# Shaping a minibinder for a Deinococcus phosphotransferase domain

The target is an aminoglycoside phosphotransferase domain-containing protein from Deinococcus.

Target sequence: MSAKRYFARHGLGVSGLRRAGAGFSNEVWLTDTAVLRLGQRTRHAHEARVACGALAAGVRTARPLYWGRGYGLWERLSDEAPVQVTPEVWKDVLDDLERLQSCPPLLRPRRPAPWRGDPEWTGRTQAQAGWTPTERAELGRLLGMPYPVTAPVFAHGDVYRLNLLVDGNGRYAGILDWGAAGWTALEAEVAVMDGPASALARWGSRLDPELRRRARLNLSLKVAGAGRAPFGVVRALLESG

Starting minibinder: MTMFEVVAQAFRAVLARTKRHPHSFGEVRRAVFMLGDALFILEQTRGPKRARVARGYEELDREFQAVAFTSPAKAAPRM

In silico complex, binder last:
């Protein structure tokens, strides 16, 4: 099915239609006014509903226009991801995240969720990365007892520079990609950030240092699950305190 | 080899792959996450070696930024 058909299905113009580079999980097409994301593994309706809830909370983000099986159509924002995120931009990002926390989407029941590592995924990662039995045993010990999450928040879940937008003056223009959004520990929201200093300053009293360290480790184990990080990186993170 | 140097070496290996696959948003994302690992170690670093680790982190971030200027992920629209 051609990209033009998706736009035409919803009465959208195709002026300036071109294919953008492929993303990790989606083929992307642009027009002057809209973005088409094509991908069978993407939960397009879910992401659209989360984005609508975020907009209702006052979060700066792209408006979903239309969606269906295997595709989503979104407002085109002309801003770009920052090469480096300034403290001023982080402040505005945190303001938006607090709006989301204060007025979360009503897509599913609120519930606290116990947070812990994924032992099966971790085991596959260890085998793929060529970890020794001693290293696997050590990781198991360090991931031991679950650390309960007592105050979950509705999180974006993927807050880093490539999902942020700045305008021509370097000012915050919005946040994209709701695919990881959901209820989780505040420490997990912070763990993804590639400049957490502002979040640590603003939210420090709400953050458990041990849970933050475990959240960071869990993120790094997901990268290692792609078979690319050696156990040395995981050990460095566990022992960096 | 220090804990920071272990992560820095791993980051540079990931970054080299990112340079060879400049159209892969997934590879750029992985490079940023590894840079985040290095930053986390800096945040946990105390005492006289912190200044050296901070300079090391700044070097890694500059290396990432040089790749990001050539990456389709920077130029690609998101939504």
């Amino acid at each position: 099915m051609s990209a033009k058909r998706y736009f035409a299905r919803h009465g959208l113009g195709v002026s300036g239609l071109r294919r953008a580079g492929a993303g990790f999980s989606n083929e992307v097409w642009l027009t002057d006014t809209a973005v088409l994301r094509l991908g069978q593994r993407t939960r397009h309706a879910h992401e659209a509903r989360v984005a609508c809830g975020a907009l209702a909370a006052g979060v700066r983000t792209a408006r979903p226009l239309y969606w269906g099986r295997g595709y989503g159509l979104w407002e085109r924002l002309s801003d770009e991801a920052p090469v480096q995120v300034t403290p001023e931009v982080w402040k505005d990002v945190l303001d938006d995240l607090e709006r989301l926390q204060s007025c979360p989407p009503l897509l599913r029941p609120r519930r606290p969720a116990p947070w812990r590592g994924d032992p099966e995924w971790t085991g596959r990662t260890q085998a793929q990365a060529g970890w020794t039995p001693t290293e696997r045993a050590e990781l198991g010990r360090l991931l031991g007892m679950p650390y309960p999450v007592t105050a979950p928040v509705f999180a974006h879940g993927d807050v880093y520079r490539l999902n942020l937008l700045v305008d021509g003056n370097g000012r915050y223009a919005g946040i994209l990609d709701w695919g990881a959004a959901g209820w989780t520990a505040l420490e997990a929201e912070v763990a993804v950030m590639d400049g957490p200093a502002s979040a640590l300053a603003r939210w420090g009293s709400r953050l458990d240092p041990e849970l933050r360290r475990r959240a960071r480790l869990n993120l790094s184990l997901k990268v290692a699950g792609a078979g690319r990080a050696p156990f040395g990186v995981v050990r460095a993170l566990l022992e960096s305190g | 080899m220090t804990m920071f140097e272990v992560v820095a070496q791993a980051f540079r290996a990931v970054l080299a792959r990112t340079k060879r696959h400049p159209h892969s948003f997934g590879e750029v994302r992985r490079a940023v996450f590894m840079l985040g690992d290095a930053l986390f170690i800096l945040e946990q670093t105390r005492g006289p070696k912190r200044a050296r680790v901070a300079r090391g982190y700044e070097e890694l971030d500059r290396e990432f930024q040089a790749v990001a200027f050539t990456s389709p992920a920077k130029a690609a629209p998101r939504m």

Every structure and binding outcome here is a computed prediction, and none has been checked by experiment.

## The binder's second helix

Could Glu43Trp cost the binder some of its predicted grip on the target? Yes, the modelled grip loosens sharply. In the starting design, Glu43 on the second helix forms a salt bridge with the target's Arg212. Tryptophan replaces that negative charge with a bulky ring, and the variant cannot be placed reliably on the target. The starting design remains the current lead, on which the next step builds.

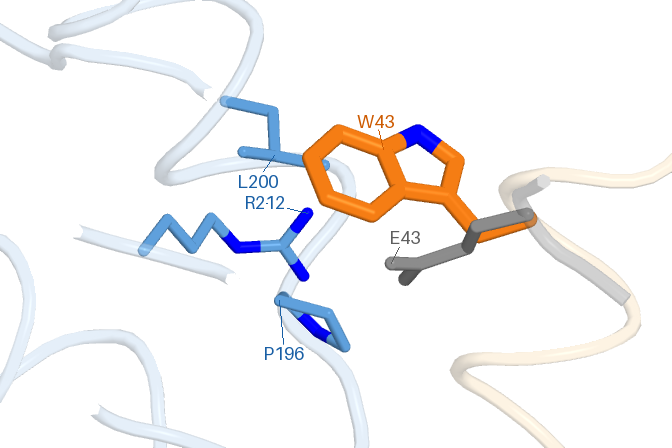
Glu43Trp overlaid on the earlier pose, with the old side chain in gray, the new one in orange, and target residues Pro196, Leu200 and Arg212 in blue. Each close-up shows one of several predicted models, with close polar atoms joined by dashes; the text follows the consensus of the predictions, so the two can differ.

Consider Arg29Asn. Does it raise, lower or preserve predicted binding? It lowers it. The binder's Arg29 pairs with the target's Asp158, and both hydrogen-bonds to and lies against target Tyr160. Asparagine is neutral and probably too short to do all this, though the variant has no dependable pose to inspect. Arginine stays.

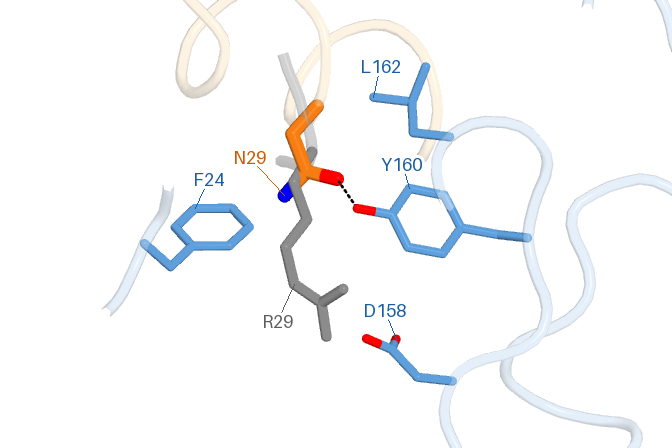
Arg29Asn near target residues Phe24, Asp158, Tyr160 and Leu162.

Rank Val28Leu against the current lead: which is predicted to bind more strongly? The variant comes out stronger. Both side chains touch the target's Leu162, but leucine reaches farther and generally suits a helix better, either of which may help. Elsewhere, binder Lys74 gains a hydrogen bond to the backbone of target Ala81. Leu28 is carried forward.

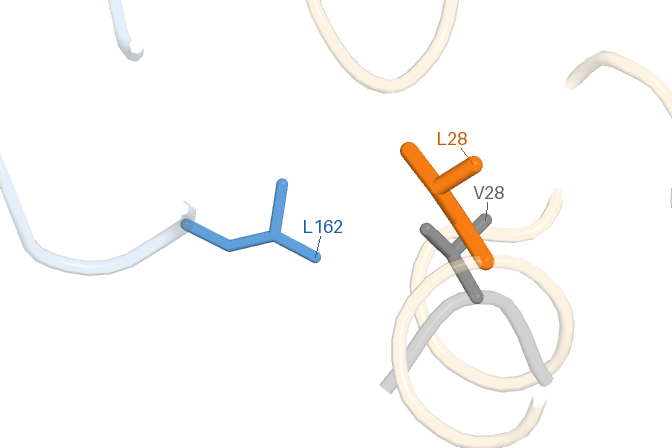
Val28Leu beside the target's Leu162.

Could Arg29Phe weaken the modelled hold? Yes, by a large margin, so arginine is kept. In the current lead, Arg29 rests against the target's Phe24 and Tyr160, a plausible setting for another ring. But phenylalanine can supply neither the salt bridge to target Asp158 nor the hydrogen bond to Tyr160, and no convincing bound arrangement emerges. Nonpolar bulk alone seems insufficient here.

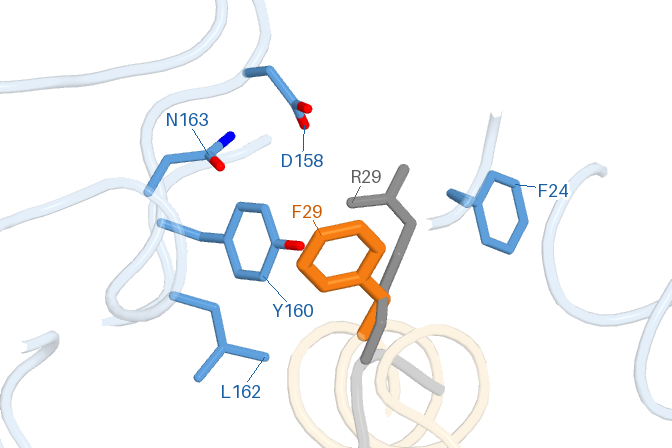
Arg29Phe overlaid on the earlier pose, with target residues Phe24, Asp158 and Tyr160.

## The middle of the interface and its flanking helices

Consider Phe33Pro/Lys74Arg. Does the pair raise, lower or preserve predicted binding? It lowers it greatly, and neither substitution is kept. At binder position 33, proline retains contact with target Val223 and a backbone hydrogen bond to Arg216, but loses the ring's packing against target Tyr160 and Leu219. On the fourth helix, Arg74 preserves lysine's links to target Glu80, Ala81 and Val83. Proline, which can also distort a helix, is the likelier cause, but this step does not separate the two.

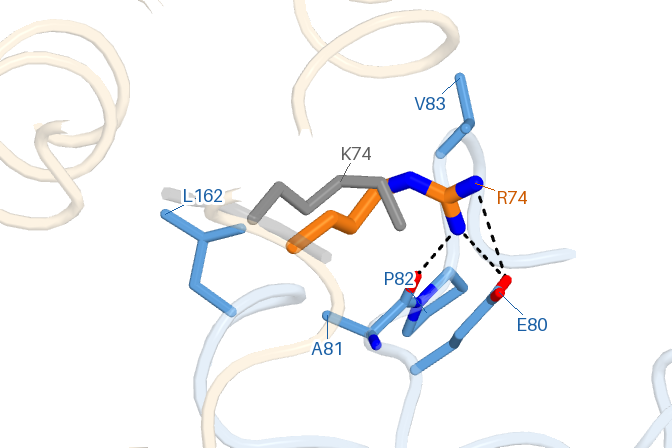
Lys74Arg among target residues Glu80, Ala81, Val83 and Leu162.

Rank Met34His against the current lead: which should bind more strongly? The lead is predicted to be far stronger and stays. Met34, on the second helix, has no consistent partner, and histidine only grazes the target's Val223, Ala229 and Val233. Other contacts disappear, including binder Arg29's hydrogen bond to target Tyr160. A polar ring may be a poor match for this greasy patch.

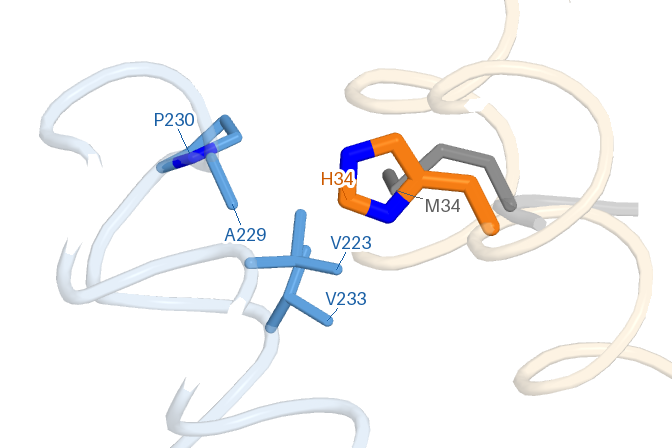
Met34His near target residues Val223, Ala229, Pro230 and Val233.

Could Met3Pro/Met34Leu cost the binder some grip? No, the predicted grip tightens. Leu34 settles against the target's Val233, giving the nonpolar patch a nonpolar partner. At the start of the first helix, where proline is usually easier to accommodate, Pro3 keeps contact with target Ala236 but gives up Glu239 and Ser240. The new leucine contact is an appealing explanation, although neither substitution is tested alone. Both join the current lead.

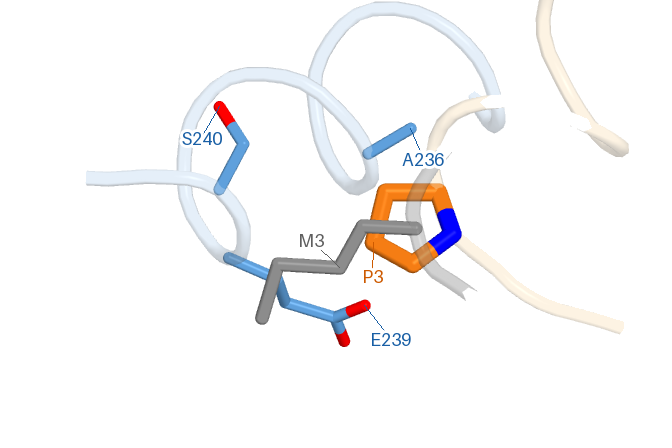
Met3Pro beside target residues Ala236, Glu239 and Ser240.

Consider Val14Gln, on the first helix. Does computed binding rise, fall or hold? It holds about level. Valine only brushes the target's Arg228, and glutamine finds no lasting contact. Binder Asp61 loses a hydrogen bond to target Gln84 without evident cost. Position 14 seems peripheral, and the lead keeps valine.

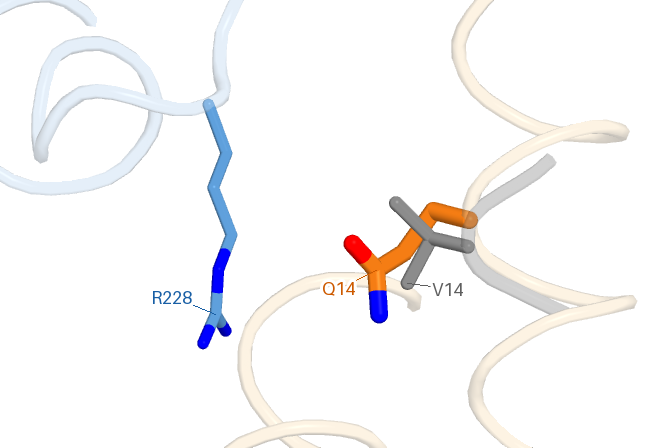
Val14Gln with the target's Arg228.

Rank Asp37Tyr against the current lead: which has the stronger predicted binding? The lead does, by far. Midway along the second helix, Asp37 makes a salt bridge with target Arg216 and a hydrogen bond with Ser220. Tyrosine lies against both, as well as target Val233 and Leu237, but makes neither polar link. The added packing apparently cannot replace a well-placed carboxylate, so aspartate stays.

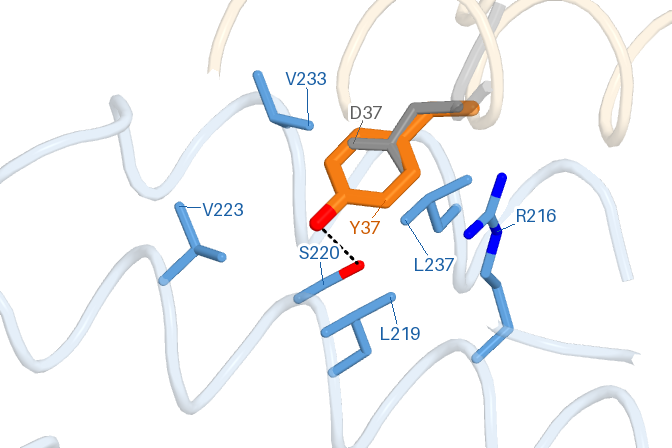
Asp37Tyr among target residues Arg216, Ser220, Val233 and Leu237.

## The tail and the edges of the interface

Could Pro77Arg loosen the binder's grip? No, the modelled grip gets firmer. In the binder's tail, Pro77 simply rests on the target's Leu30. Arginine instead forms a salt bridge with target Asp177 and hydrogen bonds with Asn163 and the backbone of Leu162. Its long, charged side chain seems well suited to these polar groups. Nearby, binder Lys74 gains contacts with target Ala81 and Leu162. Arg77 is carried forward.

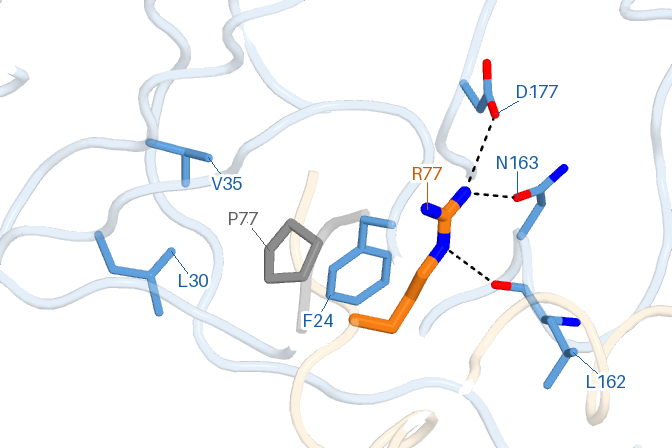
Pro77Arg with target residues Leu30, Leu162, Asn163 and Asp177.

Consider Val14Gln in this new background. Does it raise, lower or preserve predicted binding? It roughly preserves it. This time valine has no regular partner, while glutamine skims the target's Arg228. Neither residue engages the target firmly in either background, which may explain the indifference. The current lead is unchanged.

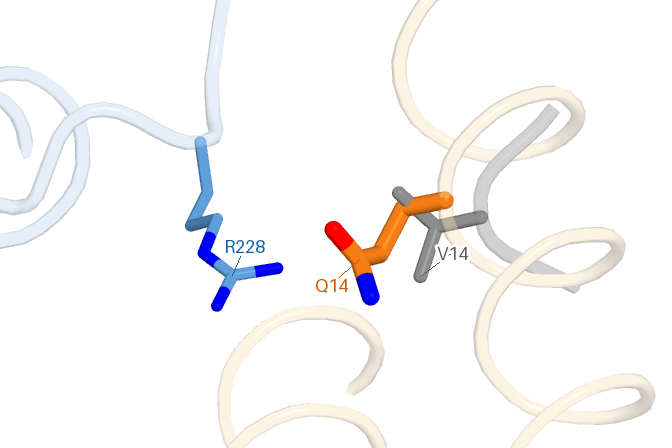
Val14Gln in the Arg77 background, near the target's Arg228.

Rank Glu43Leu against the current lead: which is expected to hold more tightly? The lead, by a wide margin. Leucine forfeits the salt bridge to target Arg212 and finds nothing in its place. Distant contacts also go, including binder Arg78's salt bridge with target Glu80. Together with the tryptophan result, this suggests that the charge at position 43 helps seat the whole binder. Glutamate stays.

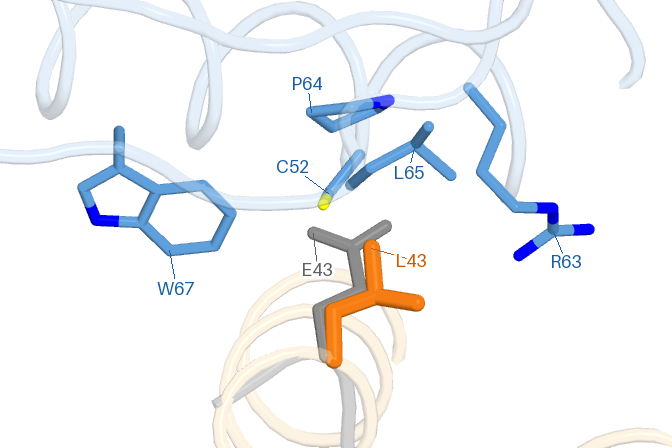
Glu43Leu with the earlier binder overlaid on the new pose, near target residues Cys52, Arg63, Pro64, Leu65 and Trp67.

## The binder's third helix

Could Gln65Val cost some predicted grip? Yes, the grip slackens, and the substitution is dropped. Binder Gln65 lies across the target's Val83 and Gln84, whereas the shorter valine reaches only Val83. Contacts shift elsewhere too: binder Arg29 trades its hydrogen bond to target Tyr160 for a salt bridge with Asp158. Lost reach and valine's weaker preference for helices may both contribute.

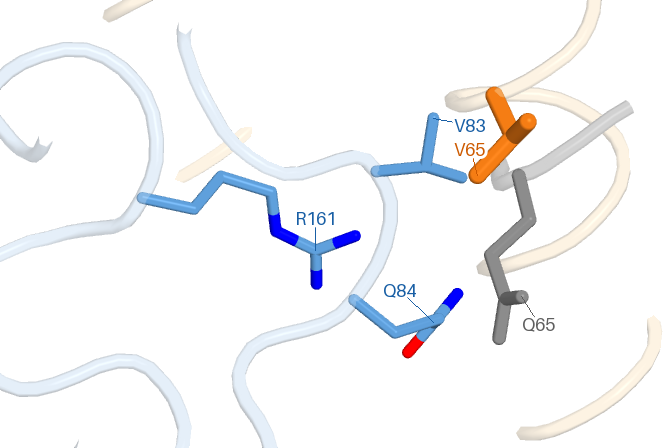
Gln65Val beside target residues Val83, Gln84 and Arg161.

Consider Gln65Phe/Arg77Gln. Does modelled binding rise, fall or hold? It falls, and the current lead stands. Phe65 still covers the target's Val83 and Gln84. Gln77, however, loses arginine's salt bridge and hydrogen bonds, and makes only glancing contact with target Leu162 and Leu176. That points toward the tail as the source of the loss, although a cost from phenylalanine cannot be excluded.

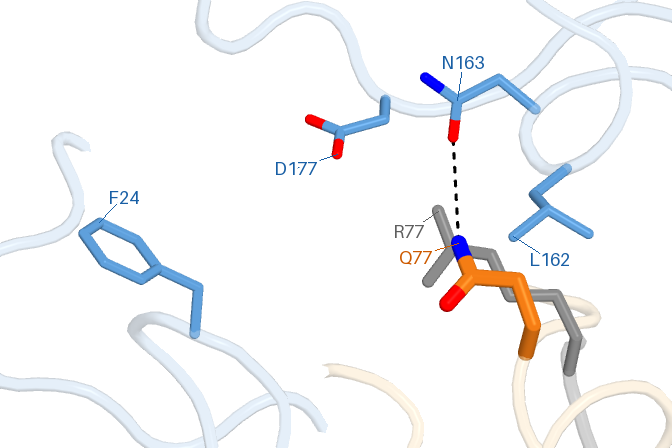
Arg77Gln near target residues Phe24, Leu162, Asn163 and Asp177.

## Around the target's Leu162 and the binder's fourth helix

Rank Leu28Ile against the current lead: which is predicted to bind more strongly? The lead is far ahead, so leucine remains. Leu28 sits against the target's Leu162, which isoleucine scarcely reaches. Binder Lys74 and Arg77 also lose contacts with that same residue. Isoleucine, like the original valine, branches right next to the backbone, so shape seems to matter here beyond simple greasiness.

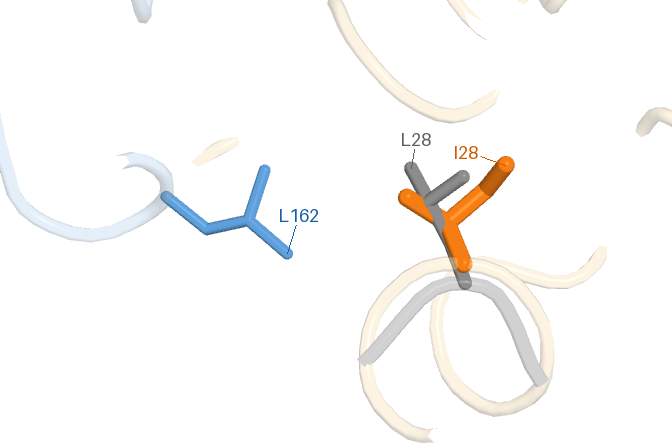
Leu28Ile beside the target's Leu162.

Could Arg29Val/Glu43Asp weaken the binder's hold? Yes, the predicted hold weakens severely, and neither substitution is kept. Valine cannot reproduce Arg29's hydrogen bond to target Tyr160. Aspartate retains the charge of Glu43 but has less reach toward target Arg212. With two changes and no trustworthy pose, it remains open whether aspartate alone would be tolerated.

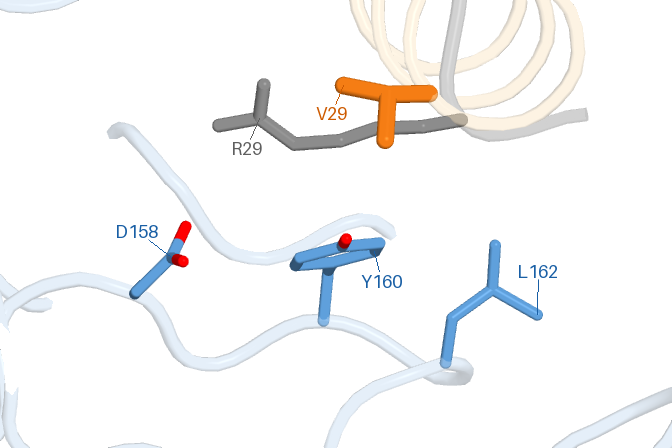
Arg29Val overlaid on the earlier pose, with target residues Asp158, Tyr160 and Leu162.

Consider Ala73Tyr, on the fourth helix. Does it raise, lower or preserve predicted binding? It lowers it steeply. Neither side chain makes sustained contact with the target, so direct contacts do not explain the result. The neighboring Lys74 loses its hydrogen bond to target Ala81, and binder Ala68 leaves target Val83, hinting that the larger ring disturbs the local structure. Alanine stays.

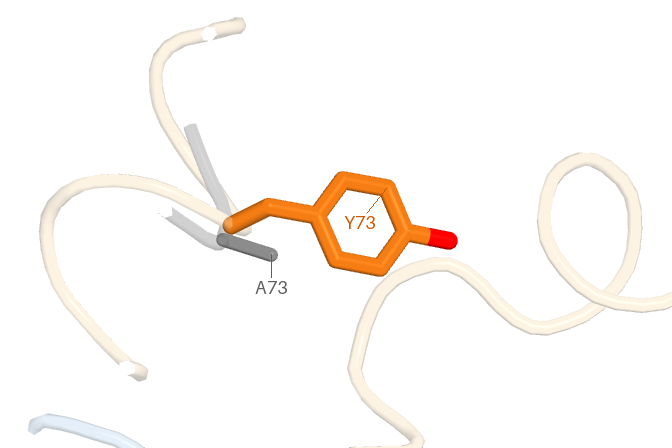
Ala73Tyr, with no target residue close enough to be drawn.

## What this target wants from a binder

The top-ranked design in the series carries Met3Pro/Val28Leu/Met34Leu/Pro77Arg. It is predicted to bind far better than the starting design, and its interface is modelled with confidence.

Final sequence: MTPFEVVAQAFRAVLARTKRHPHSFGELRRAVFLLGDALFILEQTRGPKRARVARGYEELDREFQAVAFTSPAKAARRM

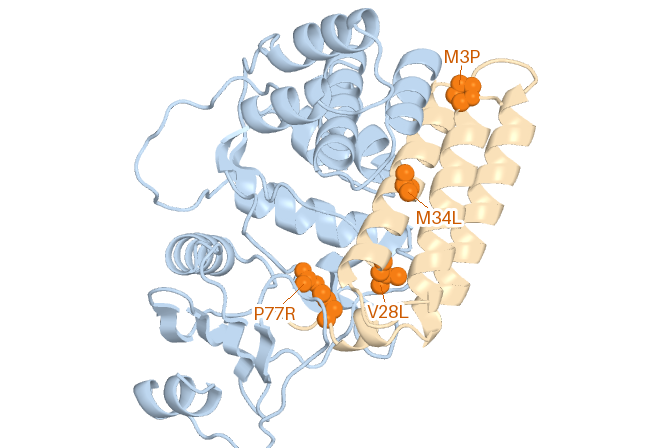
The final complex, with the target in pale blue, the binder in pale orange, and the side chains that differ from the start as orange spheres.

The predictions favor a second helix with charged side chains at key points: Arg29 against target Tyr160, Asp37 against target Arg216 and Ser220, and Glu43 against target Arg212. Between and around them, they favor nonpolar residues that fit closely, most clearly Leu28 on target Leu162. Phe33 on target Tyr160 and Val223, and Leu34 on target Val233, fit this picture, though the support for each comes from a paired substitution.

Beyond that helix, the models prefer a side chain at binder position 65 long enough to span target Val83 and Gln84, and an arginine at 77 that reaches target Asn163 and Asp177. Binder Lys74 adds a positive partner for target Glu80, while position 14 accepts valine or glutamine about equally.

The predictions argue against trading the second helix's charged contacts for nonpolar bulk, branching near the backbone at 28, and placing histidine at 34 or valine at 65. Proline at 33 is probably best avoided too. Tyrosine at 73 adds a caution: a position with no direct target contact can still matter greatly to predicted binding.